Side-chain recognition between a minibinder and an AlpA family regulator

The target was an AlpA family transcriptional regulator from Mycobacteriaceae, possibly a single domain of it. Its site was a largely helical surface of aromatic and aliphatic side chains mixed with polar ones.

Target sequence: MTDLRTALLTDNLMGSAEIAKFLNISRQRVTQLQAEPDFPDQLADLTMGKVYSWREVTRWALATGRRQTFREYRDAAIDKYRDADPDVNTDALIEQFDKIITQYGFSLDGAVPGTYADLLQRVWPGRLDSVRRLRENRRGVDRPPTTIPQKD

Starting 67-residue binder: MKKKFDGVQFLINIVIEAIIYIFKNKGSKSEKELKKKVYKNLRKRLDDIDDEDIEEMAEELLEIASE

In silico complex, binder last:
Amino acid sequence: MTDLRTALLTDNLMGSAEIAKFLNISRQRVTQLQAEPDFPDQLADLTMGKVYSWREVTRWALATGRRQTFREYRDAAIDKYRDADPDVNTDALIEQFDKIITQYGFSLDGAVPGTYADLLQRVWPGRLDSVRRLRENRRGVDRPPTTIPQKD
Amino acid sequence: MKKKFDGVQFLINIVIEAIIYIFKNKGSKSEKELKKKVYKNLRKRLDDIDDEDIEEMAEELLEIASE
């Protein structure tokens, strides 16, 4: 039960562009998802587009398996590096990673954004010009940074 | 099954790698040396992020991991 006023006080708002970045999919695909009966209800229908609750969209994304939690990503990373360094203290890594995530206002059981540019923007909002450039290059797929930087 | 590049996993892997480095070396290296190495590793992996942003990331990771 989330209306626009409640969302403005306790939540973040999403339009189609924000949903597309979060899910790492095209805006066209977002439009198709928004028409599905299990997609969260819109909070408003503005001239600029439909507005949704961040909380409802992220809950739906987790429930449908479209996004994973920070805990899941953390565990995958630890597994990768444990093989490379068997002396690693897993409990200490978990504690420090969880501290970082919590200090940035995330829940371990919350959904991770679908691109690293979107994740960076949420951690360092408004001050990463590099992240803005990555966001502008988000046509279709997430790109590894070690490939040739994409410009026109 | 194909494996698509997952940039979020890539970033989280880099963060975990930085924490591992700090833990292994904080007893033998100064805070300045730790920051310099974390910065260089981030710079290398995140080659399309500005130097100022990489420095800020390195500082925050070191600050948190030093507690």

All structures and effects on binding came from computer modelling, not experiment. The binder lay against the site with its first helix, its third helix and nearby loops. Each design was made from the best so far, called the working design, and compared with it.

I49V was predicted to bind worse. The binder's loop residue Ile49 had rested against the target's Ser130, whereas valine only grazed target residues Tyr116, Leu120 and Leu134. Being one carbon shorter, it probably could not settle against any of them.

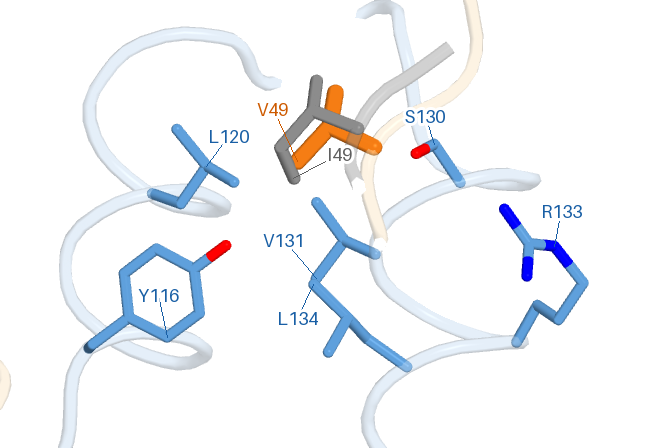
I49V near the target's Tyr116, Leu120, Ser130 and Leu134, with the old side chain gray, the new one orange and target residues blue. Throughout, dashed lines are the polar contacts of just the one model drawn; a bond that most other predictions lack is treated as absent in the text.

G7M ranked far lower. The binder's Gly7, in the first helix, had made a backbone hydrogen bond to the target's Asp142. With methionine the complex could not be modelled reliably, perhaps because there was little room for a side chain.

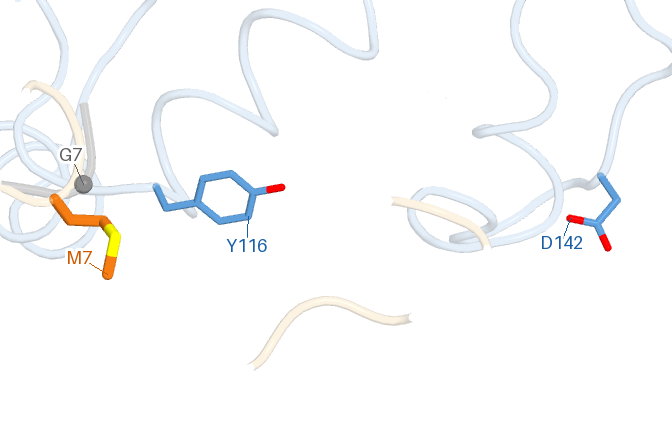
G7M beside the target's Tyr116 and Asp142.

I20A came out ahead in the prediction and became the working design. Alanine kept the isoleucine's contacts with the target's Tyr81 and Leu93. The binder's Ile16 gained the target's Ile78, although the hydrogen bond from binder Gly7 was lost. The smaller side chain may have let the first helix sit closer.

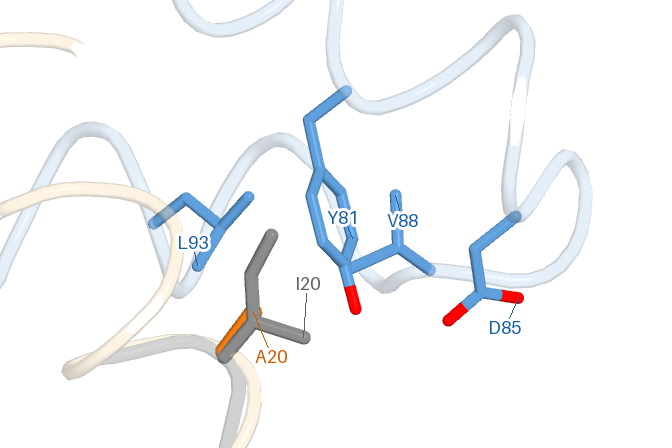
I20A with the target's Tyr81, Asp85, Val88 and Leu93.

I19Q was computed to be unfavorable. The binder's Ile19 had nestled among target residues Leu93, Gln96, Phe97 and Ile100, but glutamine kept only Gln96, and binder Val15 lost the target's Phe97. A polar amide evidently suited this greasy patch poorly, despite a new hydrogen bond elsewhere.

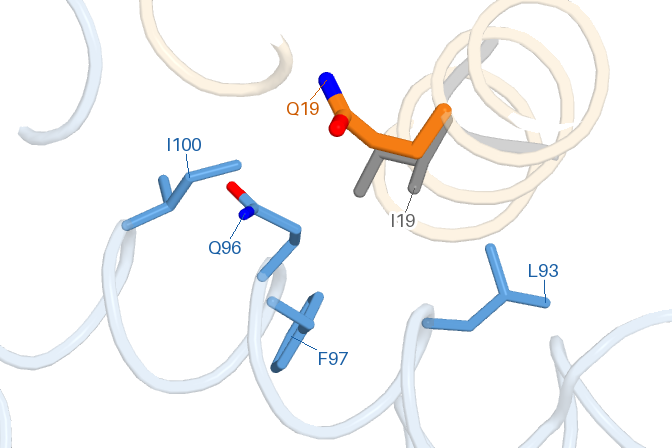
I19Q among the target's Leu93, Gln96, Phe97 and Ile100.

F5M+D48A+D50E was much less likely to bind, by the model, and had no dependable placement. In the binder's loops, Phe5 had lain along the target's Arg143 to Pro145, Asp48 had touched target Leu134, and Asp50 had bonded to target Ser130 and Arg133. No single mutation could be blamed.

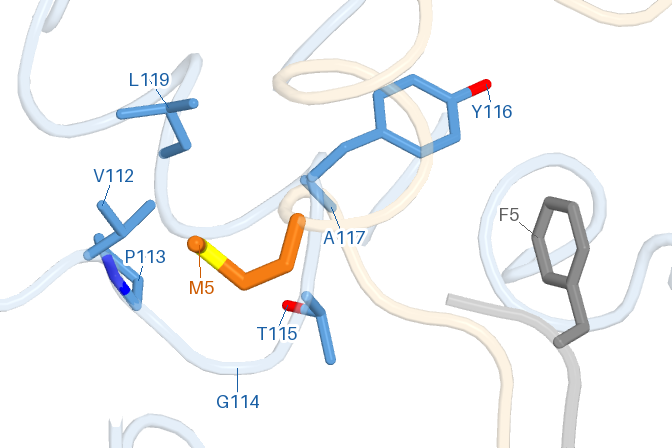
F5M, overlaid on the earlier design's pose, near the target's Val112, Thr115, Tyr116 and Leu119.

M57L ranked about level, and methionine stayed. In the third helix, leucine reached the target's Trp124 where methionine had held no stable contact, but binder Ala20 lost the target's Leu93. The gain and loss may have cancelled.

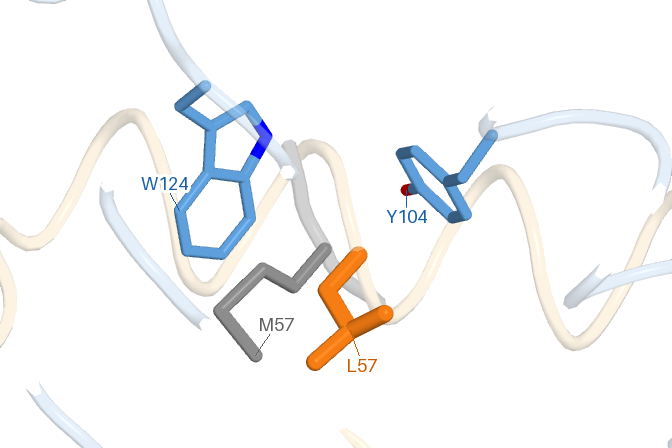
M57L beside the target's Tyr104 and Trp124.

D47Y+D48H+D53W left the prediction essentially unchanged and was not kept. The binder's Trp53 spread over target Leu120, Trp124 and Leu128, but gave up the aspartate's hydrogen bonds to target Ser130. Binder His48 traded the target's Leu134 for a hydrogen bond to Tyr116, and binder position 47 still had no regular partner.

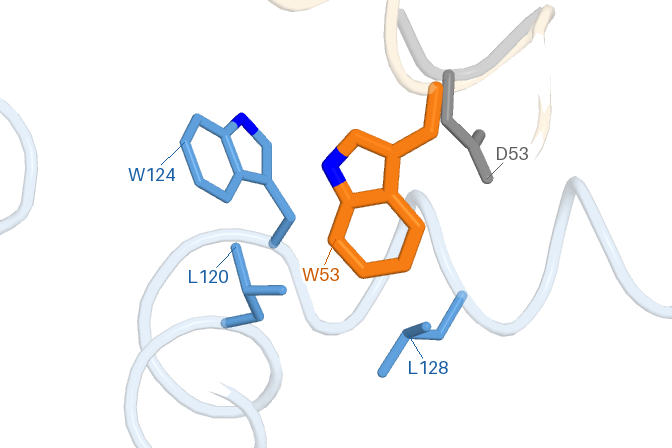
D53W with the target's Leu120, Trp124 and Leu128, the old binder superimposed on the new pose.

A20G+F23Y+L46E+D47T came out far behind in the prediction, with no trustworthy model of the complex. The binder's Ala20 had touched target Tyr81 and Leu93, and its Phe23 target Ala92 and Gln96, while the loop positions had no lasting contacts. Glycine may have loosened the helix, but its effect was not isolated.

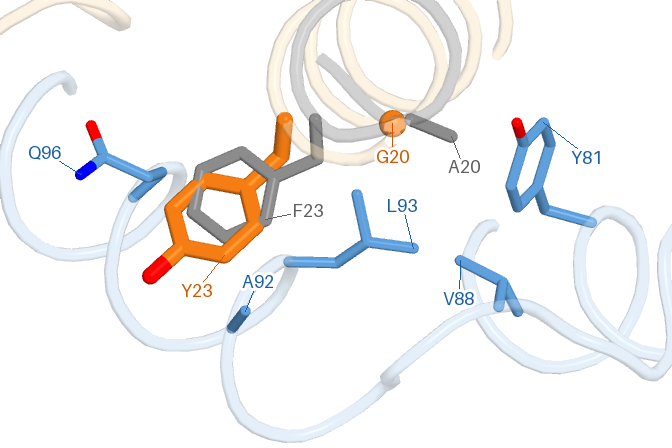
F23Y and A20G near the target's Tyr81, Ala92, Leu93 and Gln96.

K24H ranked lower. The binder's Lys24 had just reached the target's Asp85, and histidine found no consistent partner. The long, positive lysine probably offered an attraction that a shorter, mostly neutral ring could not.

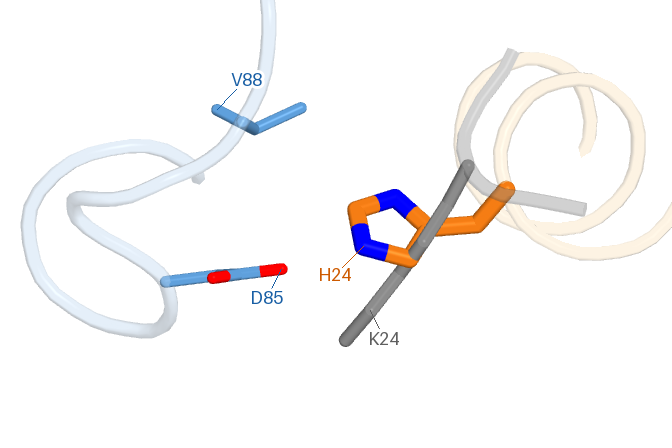
K24H near the target's Asp85 and Val88.

F5E+L11F+I54L+A65V was predicted to bind better and became the working design. The binder's Phe11 kept the leucine's contacts with target Tyr116, Leu119 and Leu120 and added Trp124, while binder Val65 met the target's Gln96 more fully than alanine had. Binder Glu5 gave up the phenylalanine's contacts, and position 54 remained unengaged. Fuller nonpolar packing plausibly helped, though the credit belonged to the set.

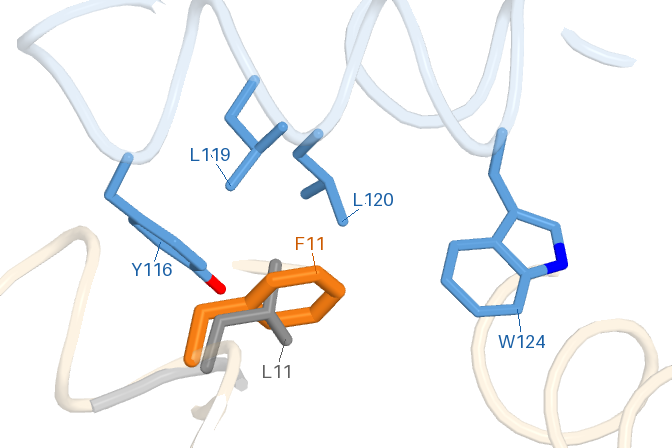
L11F among the target's Tyr116, Leu119, Leu120 and Trp124.

M1N+F11V+I49V+I64T was computed to be unfavorable. The binder's Val11 no longer reached target Trp124, its Val49 only brushed target Leu120 and Ser130, and its Thr64 lost target Gln103 and a backbone hydrogen bond to Lys99. Binder position 1 stayed free. Thinner packing seemed to outweigh a new salt bridge from binder Glu67 to the target's Lys99.

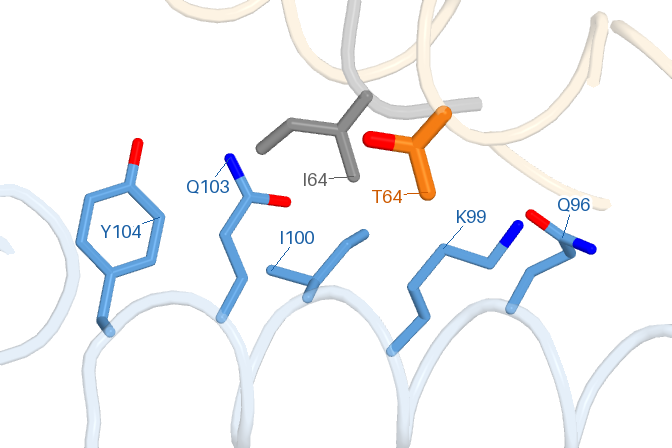
I64T with the target's Lys99, Ile100 and Gln103.

Q9S+F11Y+E56D+M57Y was predicted to bind far worse. The binder's Ser9 lacked the glutamine's hydrogen bond to the backbone of target Tyr73, and its Tyr11 lost target Trp124, possibly because the hydroxyl fitted badly among nonpolar neighbors. Binder Asp56 met target Val131 instead of skimming Arg127, and binder Tyr57 touched target Trp124, as methionine by then did.

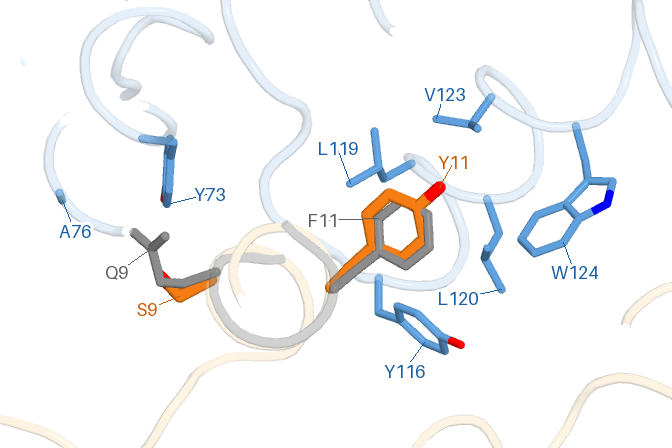
F11Y and Q9S near the target's Tyr73, Tyr116, Leu119, Leu120 and Trp124.

I12M+N13E+D48Y+I64V came out behind in the prediction. The binder's Met12 added target Phe70 and Val112, its Glu13 formed a salt bridge with target Lys80, and its Tyr48 exchanged a hydrogen bond to target Tyr116 for broader packing. However, binder Val64 lost target Gln103, and binder Gln9 lost its hydrogen bond. These mixed changes did not clearly explain the result.

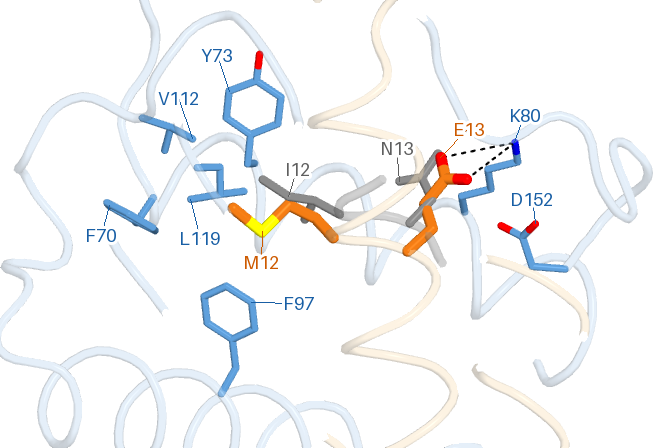
I12M and N13E with the target's Phe70, Tyr73, Lys80, Phe97 and Val112.

L61E ranked much lower. The binder's Leu61, in the third helix, had lain against target Ile100 and Trp124. The binder shifted, and glutamate ended up at target Thr115 and the backbone of Tyr116, while binder Phe11 lost target Trp124. The cost of burying a charge between hydrophobic residues probably drove the rearrangement.

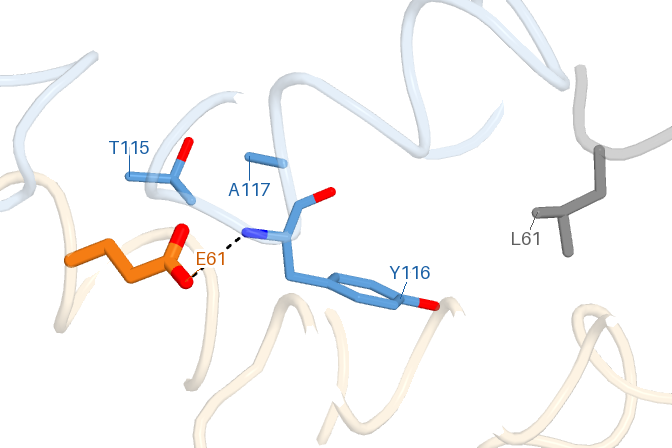
L61E near the target's Thr115, Tyr116 and Ala117, the old binder superimposed on the new pose.

K4G+V8I+M57F was more likely to bind, by the model, and became the working design. The binder's Ile8 reached target Leu119 in place of Gly114, and its Phe57 touched target Tyr104 as well as Trp124. Binder position 4 remained unengaged. The pose shifted, bringing binder Phe10, Phe11 and Ile12 against target Tyr116, Val123 and Phe70, respectively, at the expense of some earlier contacts. The larger nonpolar side chains may together have improved the fit.

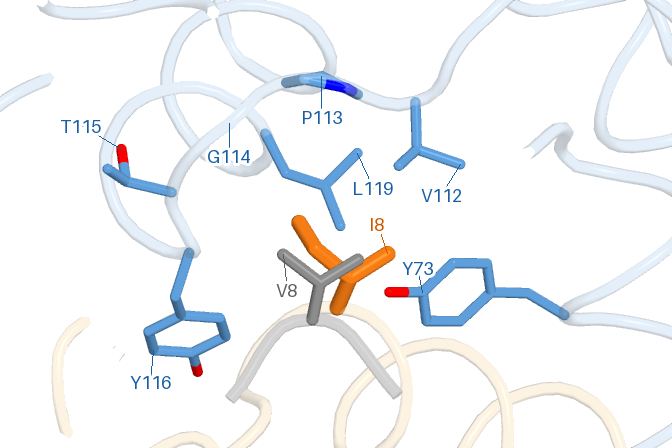
V8I among the target's Tyr73, Val112, Thr115 and Leu119.

I12V+E60R+V65E was predicted to bind worse. The binder's Val12 kept target Phe70, Tyr73 and Phe97, but with less bulk. Binder Arg60 hydrogen-bonded to target Tyr104 rather than Gln103, and binder Glu65 nearly lost target Gln96. Binder Ile16 and Lys24 both let go of the target's Tyr81, suggesting a looser first helix.

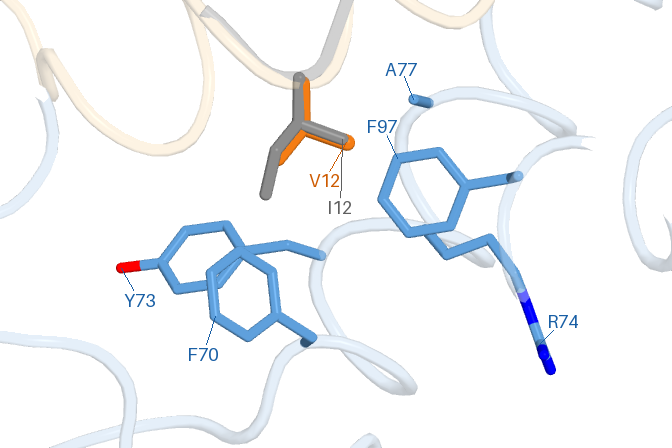
I12V with the target's Phe70, Tyr73 and Phe97.

G7D+E17D+F57L was computed to be strongly unfavorable. The binder's Asp7 and Asp17 formed salt bridges with target Arg143 and Lys80, respectively, but its Leu57 lost target Tyr104. The pose moved, undoing the newly gained contacts of binder Phe10, Phe11 and Ile12. Crowding at binder position 7 would fit the earlier methionine result, though it was not isolated here.

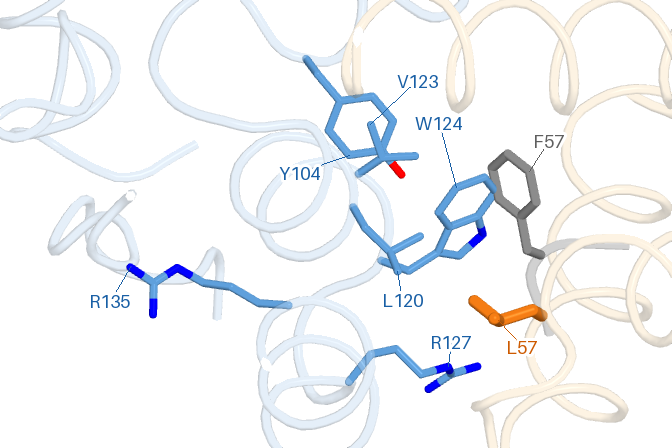
F57L near the target's Tyr104, Leu120, Val123 and Trp124.

The best design overall carried K4G+F5E+V8I+L11F+I20A+I54L+M57F+A65V. It was predicted to bind far better than the start, and its interface was modelled with confidence.

Final binder: MKKGEDGIQFFINIVIEAIAYIFKNKGSKSEKELKKKVYKNLRKRLDDIDDEDLEEFAEELLEIVSE

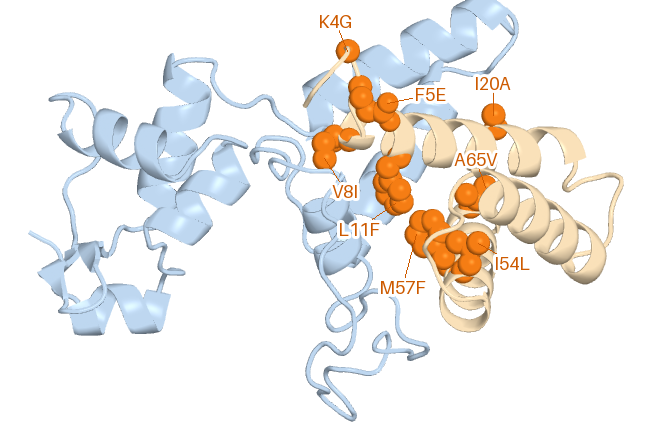
The final complex, with the target pale blue, the binder pale orange and side chains that differ from the start as orange spheres.

The predictions favored a continuous hydrophobic face on the binder's first helix. Ile8, Ile12, Val15, Ile16, Ile19 and Phe23 covered the target from Tyr73 across Phe97 to Leu93, and binder Phe11 met target Leu119, Leu120, Val123 and Trp124. Small residues suited binder positions 7 and 20, with glycine at the former and alanine at the latter. The binder's loop and third helix supplied nonpolar Ile49, Phe57, Leu61, Ile64 and Val65, spanning the target from Trp124 and Tyr104 to Ile100 and Gln96. Around the rim, long polar side chains paired binder Gln9 with target Tyr73, binder Lys24 with target Asp85, and binder Glu60 with target Gln103.

Single mutations argued against glutamine at binder position 19, a negative charge at 61, bulk at 7, a shorter side chain at 49 and histidine at 24. Preferences at binder positions 8, 11, 12, 64 and 65, and for phenylalanine at 57, rested on combined mutations and were less certain. Overall, the predictions favored preserving the nonpolar fit over adding salt bridges at its expense.